User: What surface does this antibody Fv cover on its target, thioredoxin from Diorhovirus?

Target: MTVALIRTKGCQGCNIMVDILMQVVKAYAGSSGISFLIFDKTDVPNVILQYLGIKDFPTLVITSFERIVFDEEVVNCTLPKCKGDYFTILEGTQRYVDVTAAIEKYR

Starting design: VH: QVQLQESGGDLVKPGGSLRLSCAASGFTISDFSMNWVRQAPGKGLEWLSSIRPAGGTTNYADSVKGRFTISRDNAKNSLYLQMNSLRAEDTAVYYCARFTGIIVAGKGEAYWGQGTLVTVSS VL: QSALTQPPSASGSPGQSVTISCTGTSSDIGLYNSVSWYQQHPGKAPKLMIYEVSYRASGVPDRFSGSKSGNTASLTVSGLQAEDEADYFCSSEDEDYNWVFGGGTKLTVL

A model of the two together, with the target as the first chain:
């Protein structure tokens, strides 16, 4: 499973979410099968952002994919419900407990 | 094990051209932002250029913009720097580097090659 | 020339703490959290010590710490050891996705 933060420059909420994600990483240090990643928005193709419905930053993407490179596997699901089945999209600044709750949904 | 190895440093005359190569092993070069940095003898580090993952957006320092071109060959897992219109002030050790671009959170890693010397002199 | 300003030298005795400053602008340090610190020993490539202002790179001991306030980032080395004698460079990614380095600080252990 992958937990990916997508951030952009000039974003105060993004800085808060980096710090929260680092706390989450620490809490899951003994866990296997979880990858924690940080992407700048410019490293995510616009077609992927549009497909996932991502309009605001920060955004946390949680997925059952073991490794996320924003490529064809992200867009291969053509059904709207795939966002709920393959991806949980949390837009805006999240609380630590909401991030951990979203992670536990996939375990 | 991650390794970066530069090659192609040489003695060239002002106005000449040179192409530097950087072979990557232990990771897929297209998954990461890659950079060229130089260090003139006895001086500090100067960032020159980057190429980002997926789509390959490039950026250049003003000192080299229009003269230097960064590229990569994913099939060869290699990074390149084409240097044209070389000047005496381009004399330096040239490093390729993987900064902490796409970060595996909680795992801060950066990798630099050993460097290759470019000398621009009459 | 470097957009980030560092003192050219710093010194301390073994066991003491030393702080190295790195001053930029709002467009590289003030508004963004992409500051890194590198250690470079003579004849060696730089080694990442700190990334994202305050996070230690893999294998870096707790006595290295980073922070920022306004447009100034700081590297603090506590419990100073002989092997800490090196050049230290700060770097940041600016608002245009260009990287910039500081001029470097030579740390001497007395």
């Amino acid at each position: 499973m992958t937990v990916a933060l997508i951030r952009t420059k000039g974003c105060q909420g993004c800085n808060i979410m980096v710090d929260i994600l680092m706390q989450v990483v620490k809490a899951y240090a003994g866990s296997s099968g979880i990858s924690f990643l940080i992407f700048d928005k410019t490293d995510v193709p616009n077609v992927i952002l549009q497909y996932l419905g991502i309009k605001d930053f920060p955004t946390l993407v949680i997925t059952s994919f073991e490794r996320i490179v924003f490529d064809e596997e992200v867009v291969n699901c053509t059904l709207p419900k795939c966002k709920g089945d393959y991806f949980t999209i949390l837009e805006g600044t999240q609380r630590y407990v909401d991030v951990t709750a979203a992670i536990e949904k996939y375990r | 094990q991650v390794q970066l190895q530069e090659s192609g440093g040489d003695l060239v005359k002002p106005g000449g051209s040179l192409r530097l190569s950087c072979a990557a092993s232990g990771f897929t070069i297209s998954d990461f932002s890659m950079n060229w940095v130089r260090q003139a003898p006895g001086k500090g580090l100067e960032w020159l250029s980057s190429i980002r993952p997926a789509g390959g957006t490039t950026n250049y320092a003003d000192s080299v913009k229009g003269r230097f071109t960064i590229s990569r060959d994913n099939a060869k897992n290699s990074l390149y720097l084409q240097m044209n219109s070389l000047r005496a002030e381009d004399t330096a050790v040239y490093y390729c580097a993987r900064f902490t671009g796409i970060i595996v959170a909680g795992k801060g890693e950066a990798y630099w090659g050993q460097g290759t010397l470019v000398t621009v002199s009459s | 020339q470097s957009a980030l300003t560092q003192p050219p030298s710093a010194s301390g005795s073994p066991g003491q703490s030393v702080t190295i400053s790195c001053t930029g602008t709002s467009s590289d340090i003030g508004l963004y959290n992409s500051v890194s610190w590198y250690q470079q020993h003579p004849g060696k490539a730089p080694k990442l010590m700190i990334y994202e202002v305050s996070y230690r790179a893999s294998g870096v001991p707790d006595r290295f710490s980073g922070s920022k306030s306004g447009n100034t980032a700081s590297l603090t080395v506590s419990g100073l050891q002989a092997e800490d004698e090196a050049d230290y460079f700060c770097s940041s990614e600016d608002e245009d996705y260009n990287w910039v380095f500081g001029g470097g600080t030579k740390l001497t252990v007395l």

Reply: It covers neighbouring strands, a helix face and nearby loops. All structures and binding outcomes here are computed rather than measured. Numbering is sequential along each chain; binder residues are marked heavy or light, and the rest are the target's.

Heavy CDR3 makes backbone hydrogen bonds with F36 and I38, while heavy CDR1 and CDR2 reach R67, T42 and D43. The light chain covers R7, K9, D40 and the helix bearing D19 and M22.

User: Heavy R52 in CDR2 hydrogen-bonds to T42 and forms a salt bridge with D43. Would heavy R52->Y hurt the binder's grip?

Reply: Yes, predicted binding is far weaker, and no reliable pose emerges. Tyrosine probably cannot replace the positive charge facing D43.

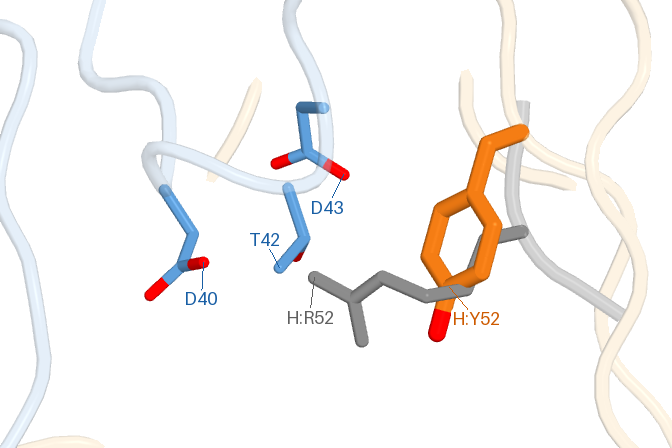
Heavy R52->Y near D40, T42 and D43, with the old side chain gray, the new one orange and target residues blue. The close-ups each come from a single predicted structure, whose polar contacts are dashed; the text goes by what most predictions agree on, which may be fewer bonds.

User: Heavy P53 rests on D43, heavy I103 pairs backbones with I38, and light N33 grazes N15. Could heavy P53->D + heavy I103->V + light N33->R tighten the hold?

Reply: No, the predicted hold is much looser, with no dependable placement. Aspartate might repel D43, but no single swap can be blamed.

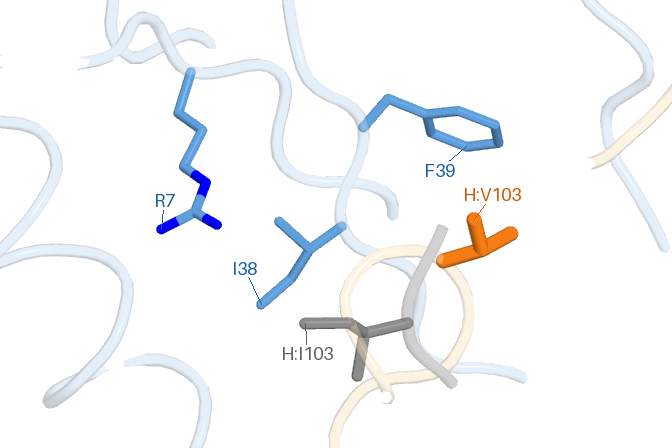
Heavy I103->V with R7, I38 and F39.

User: If heavy P53->R were built, replacing that CDR2 proline against D43, would it beat the starting design?

Reply: Most likely, yes: predicted binding improves, making this the best design so far. Arginine still lies against D43 and hydrogen-bonds to the backbones of D43 and V69, while heavy A54 also settles against D43. The gain plausibly comes from reach and hydrogen-bond donors that proline lacks.

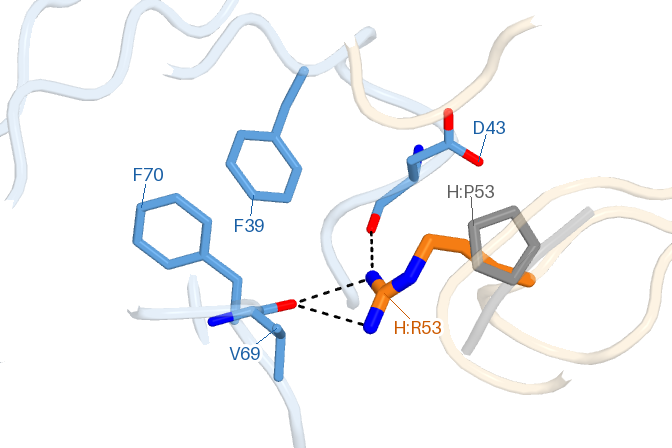
Heavy P53->R with F39, D43, V69 and F70.

User: Heavy G101 in CDR3 skims I38 and D43, heavy I102 leans on F39, and light N33 now rests on N15. Would adding heavy G101->Y + heavy I102->E + light N33->D hurt the grip?

Reply: Yes, modelled binding falls sharply, and the pose is uncertain. Crowding at the glycine or charge beside nonpolar F39 could contribute.

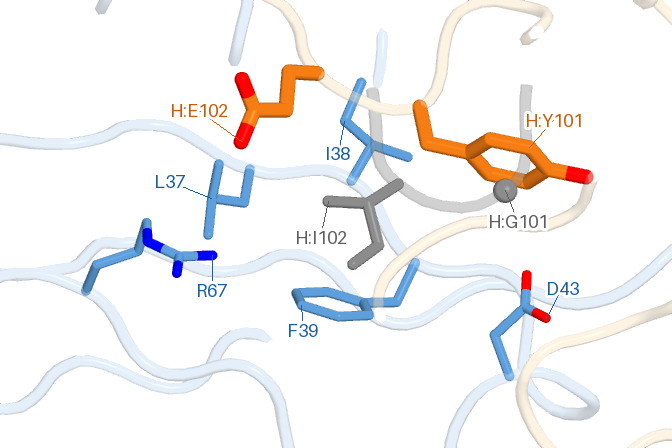
Heavy G101->Y + heavy I102->E, laid onto the earlier design's pose, near I38, F39 and D43.

User: Light E52 in CDR2 forms a salt bridge with R7. Could light E52->D give a tighter hold?

Reply: No, a looser hold is predicted. The bridge survives, but heavy A105 loses its packing against M22. The shorter acid may shift the binder to reach R7, though the contacts do not settle the cause.

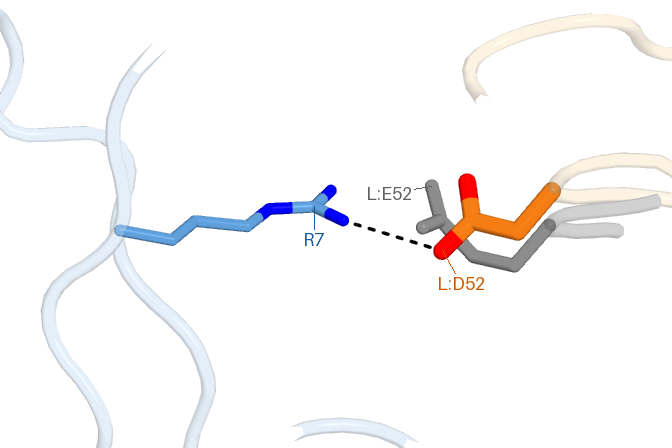
Light E52->D beside R7.

User: Would a candidate with only light N33->D, changing the CDR1 residue against N15, beat the best design so far?

Reply: Probably not; it is predicted to fall short. Aspartate hydrogen-bonds to N15, but light Y97 stops packing against D40. The added charge may cost more than the bond returns.

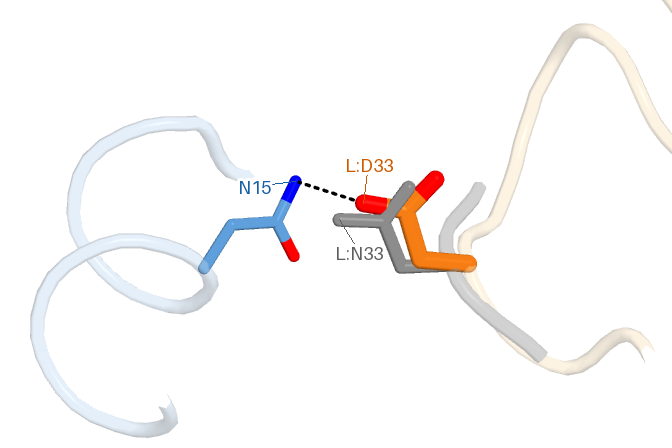
Light N33->D beside N15.

User: Would light N33->G, removing the side chain that meets N15, weaken the grip?

Reply: No, binding is expected to hold steady. Glycine hydrogen-bonds to N15 through its backbone, suggesting the side chain is dispensable. With no gain, asparagine stays.

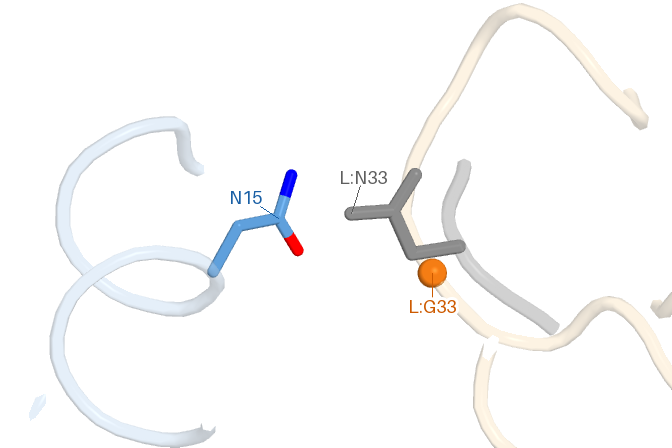
Light N33->G beside N15.

User: Could light N33->S, at the same N15 contact, tighten the hold?

Reply: No, the computed hold stays similar, so the swap is not kept. Serine only brushes R7, N15 and V18, and heavy A105 loses its packing against I38. Small neutral residues seem tolerated here.

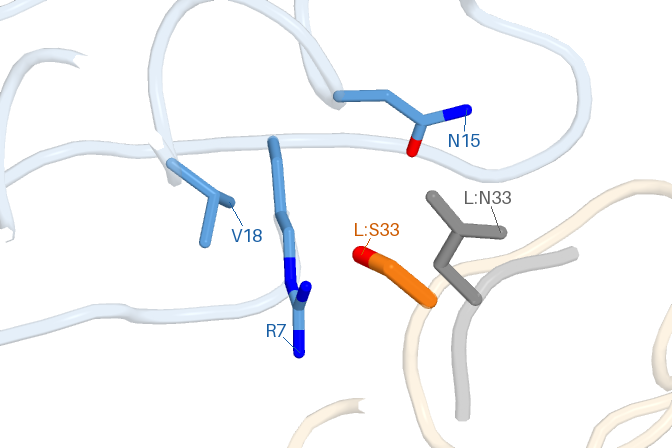
Light N33->S with R7, N15 and V18.

User: Heavy S33 in CDR1 grazes D43. In light CDR3, light E95 skims K9, while light Y97 lies against K9, D40 and T42 and hydrogen-bonds to D40. Would heavy S33->Y + light E95->D + light Y97->W outdo the best design so far?

Reply: Probably not; it falls far short in the prediction, without a trustworthy pose. The larger rings may crowd the patch around D40 and D43, but their effects cannot be separated.

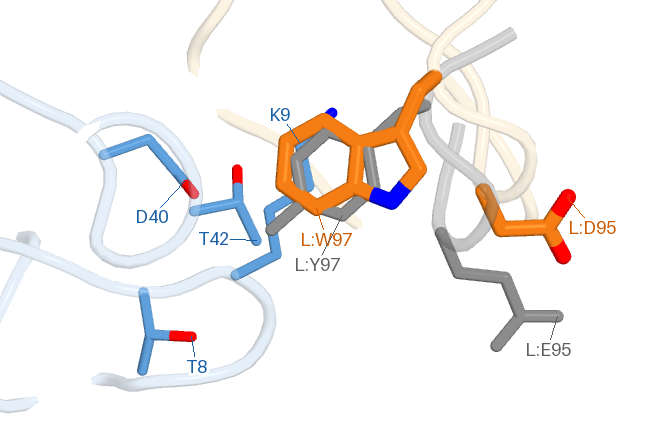
Light E95->D + light Y97->W with T8, K9, D40 and T42.

User: Would light Y97->P alone, replacing the ring against K9, D40 and T42, hurt the grip?

Reply: Yes, it weakens predicted binding. Proline makes no lasting contact. The heavy R52 bridge to D43 also goes, as does packing of heavy I103 against I38 and heavy A105 against M22. The tyrosine apparently helps seat both chains.

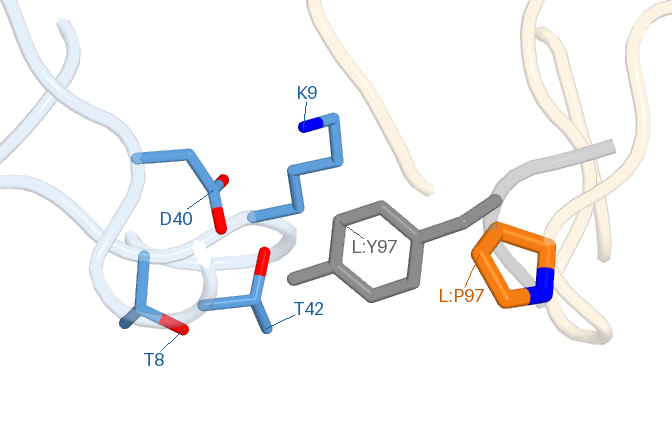
Light Y97->P with T8, K9, D40 and T42.

User: Heavy A54 in CDR2 sits against D43 and P45. Could heavy A54->S strengthen the hold?

Reply: No, the modelled hold is about the same, and alanine stays. Serine keeps both contacts and hydrogen-bonds to the T42 backbone, perhaps only repaying the cost of taking its hydroxyl out of water.

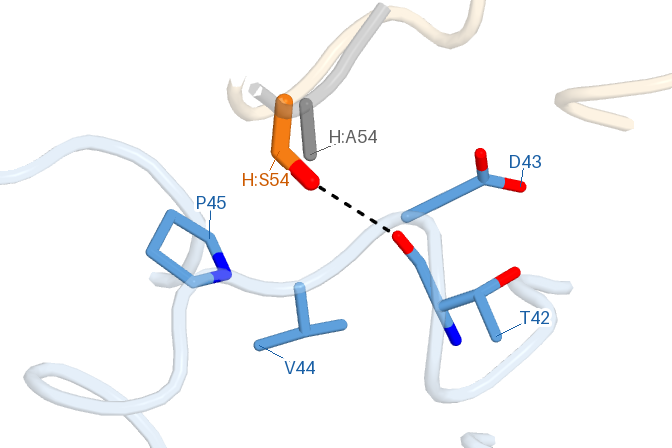
Heavy A54->S with T42, D43, V44 and P45.

User: Heavy G101 brushes I38 and D43, and heavy G106 brushes M22 and V25. Light Y55 in CDR2 covers M22 and hydrogen-bonds to D19. If built, would heavy G101->N + heavy G106->F + light Y55->N beat the best design so far?

Reply: Probably not; much weaker binding is expected, and the binder cannot be placed confidently. Heavy CDR3 may need its small, flexible glycines, or the helix may need the tyrosine's cover.

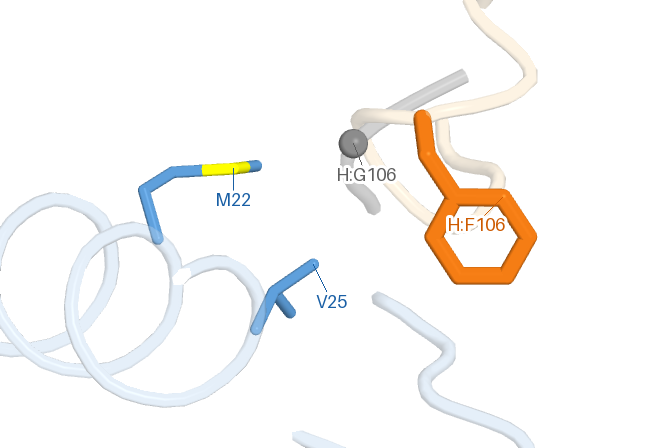
Heavy G106->F with M22 and V25.

User: Would heavy G101->A + heavy V104->I + light E52->V hurt the grip? The old residues respectively skim I38 and D43, rest on L37, and pair with R7.

Reply: Yes, predicted binding drops steeply, leaving no reliable pose to inspect. Valine cannot form the R7 salt bridge, though extra bulk in heavy CDR3 could also matter.

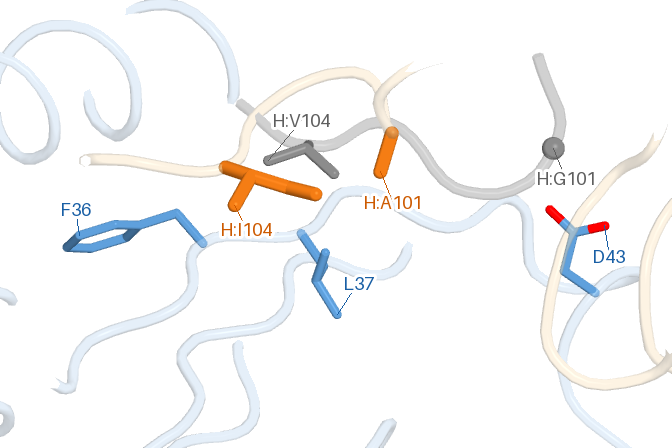
Heavy G101->A + heavy V104->I with F36, L37 and D43.

User: Could light N33->E, again at the N15 contact, give a firmer hold?

Reply: No, the computed hold loosens. Glutamate scarcely reaches N15, and light Y97 loses its packing against D40, as with aspartate. Since glycine and serine are tolerated, negative charge is the likely problem.

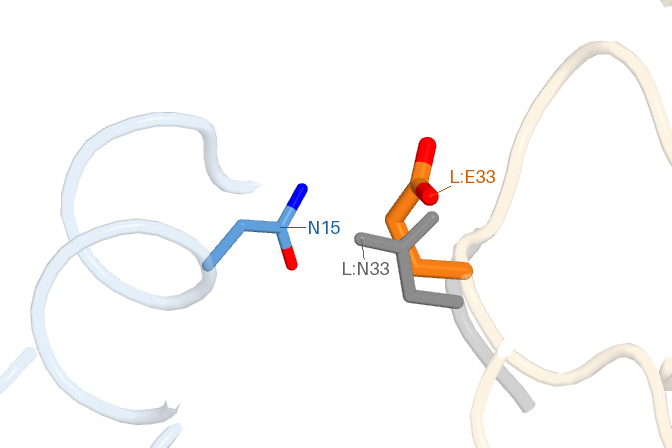
Light N33->E beside N15.

User: Heavy A105 in CDR3 nestles against M22, F36 and I38 and pairs backbones with F36. Light Y55 meets D19 and M22, and light E95 grazes K9. Would heavy A105->V + light Y55->F + light E95->D surpass the best design so far?

Reply: Probably not; this candidate is predicted to bind less well. Valine keeps alanine's contacts and adds V25, and aspartate still grazes K9. Phenylalanine covers M22 but loses the D19 hydrogen bond, a plausible cause that is not tested alone.

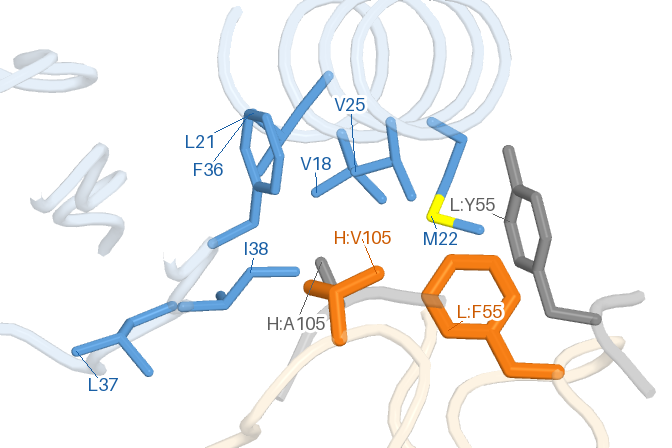
Heavy A105->V + light Y55->F with M22, V25, F36 and I38.

User: Heavy I102 leans on F39, light Y32 in CDR1 lies against K9, and light E95 skims K9. Would heavy I102->G + light Y32->D + light E95->S hurt the grip?

Reply: No, predicted binding improves, and these swaps are kept. Light D32 forms a salt bridge with K9, heavy G102 just brushes I38, and light S95 has no stable contact. Heavy R53 gains packing against F39 and heavy A105 against L21, while heavy I103 loses it against I38 and heavy A105 against M22. The new charge pair and the room left near F39 may both help, but neither is isolated.

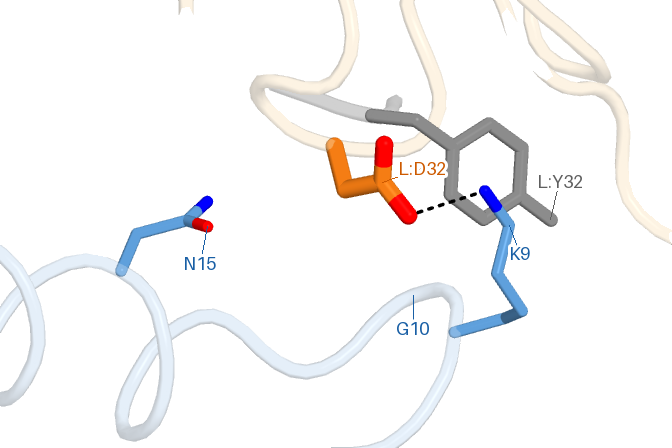
Light Y32->D with K9, G10 and N15.

User: Which design is best overall?

Reply: The one carrying heavy P53->R + heavy I102->G + light Y32->D + light E95->S. It is predicted to bind far better than the start, with a confidently modelled interface.

Final design: VH: QVQLQESGGDLVKPGGSLRLSCAASGFTISDFSMNWVRQAPGKGLEWLSSIRRAGGTTNYADSVKGRFTISRDNAKNSLYLQMNSLRAEDTAVYYCARFTGGIVAGKGEAYWGQGTLVTVSS VL: QSALTQPPSASGSPGQSVTISCTGTSSDIGLDNSVSWYQQHPGKAPKLMIYEVSYRASGVPDRFSGSKSGNTASLTVSGLQAEDEADYFCSSEDSDYNWVFGGGTKLTVL

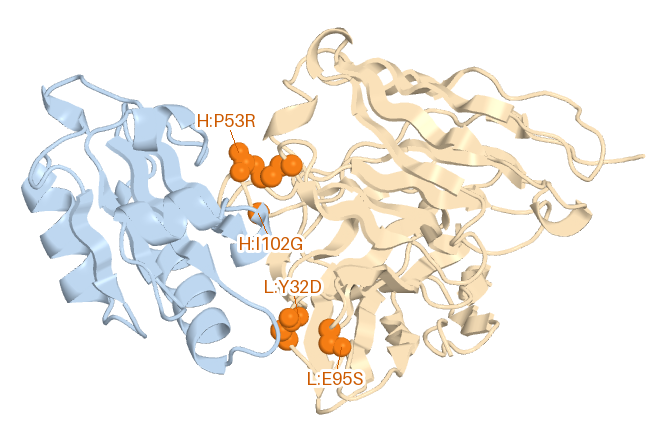
The final complex, with the target pale blue, the binder pale orange and side chains that differ from the start as orange spheres.

User: What does this target want from a binder?

Reply: The predictions favor complementary charges around a backbone-paired strand. Arginines at heavy 52 and 53 suit the D43 patch, with heavy R53 the only gain traced to a single swap. Acids face the basic residues: light D32 and light E93 at K9, heavy D31 at R67, and light E52 at R7, where glutamate does better than aspartate.

In the middle, small heavy A105 pairs with F36 and fits against L21 and I38, while nonpolar heavy I103 covers F39. Tyrosines at light 55 and 97 combine packing with hydrogen bonds to D19 and D40, and light Y51 helps cover M22.

The predictions argue against acids at light 33, tyrosine at heavy 52 and proline at light 97. Enlarging heavy G101 or heavy G106 looks risky too, though that evidence comes only from combined swaps. An extra hydrogen bond alone does not guarantee better predicted binding.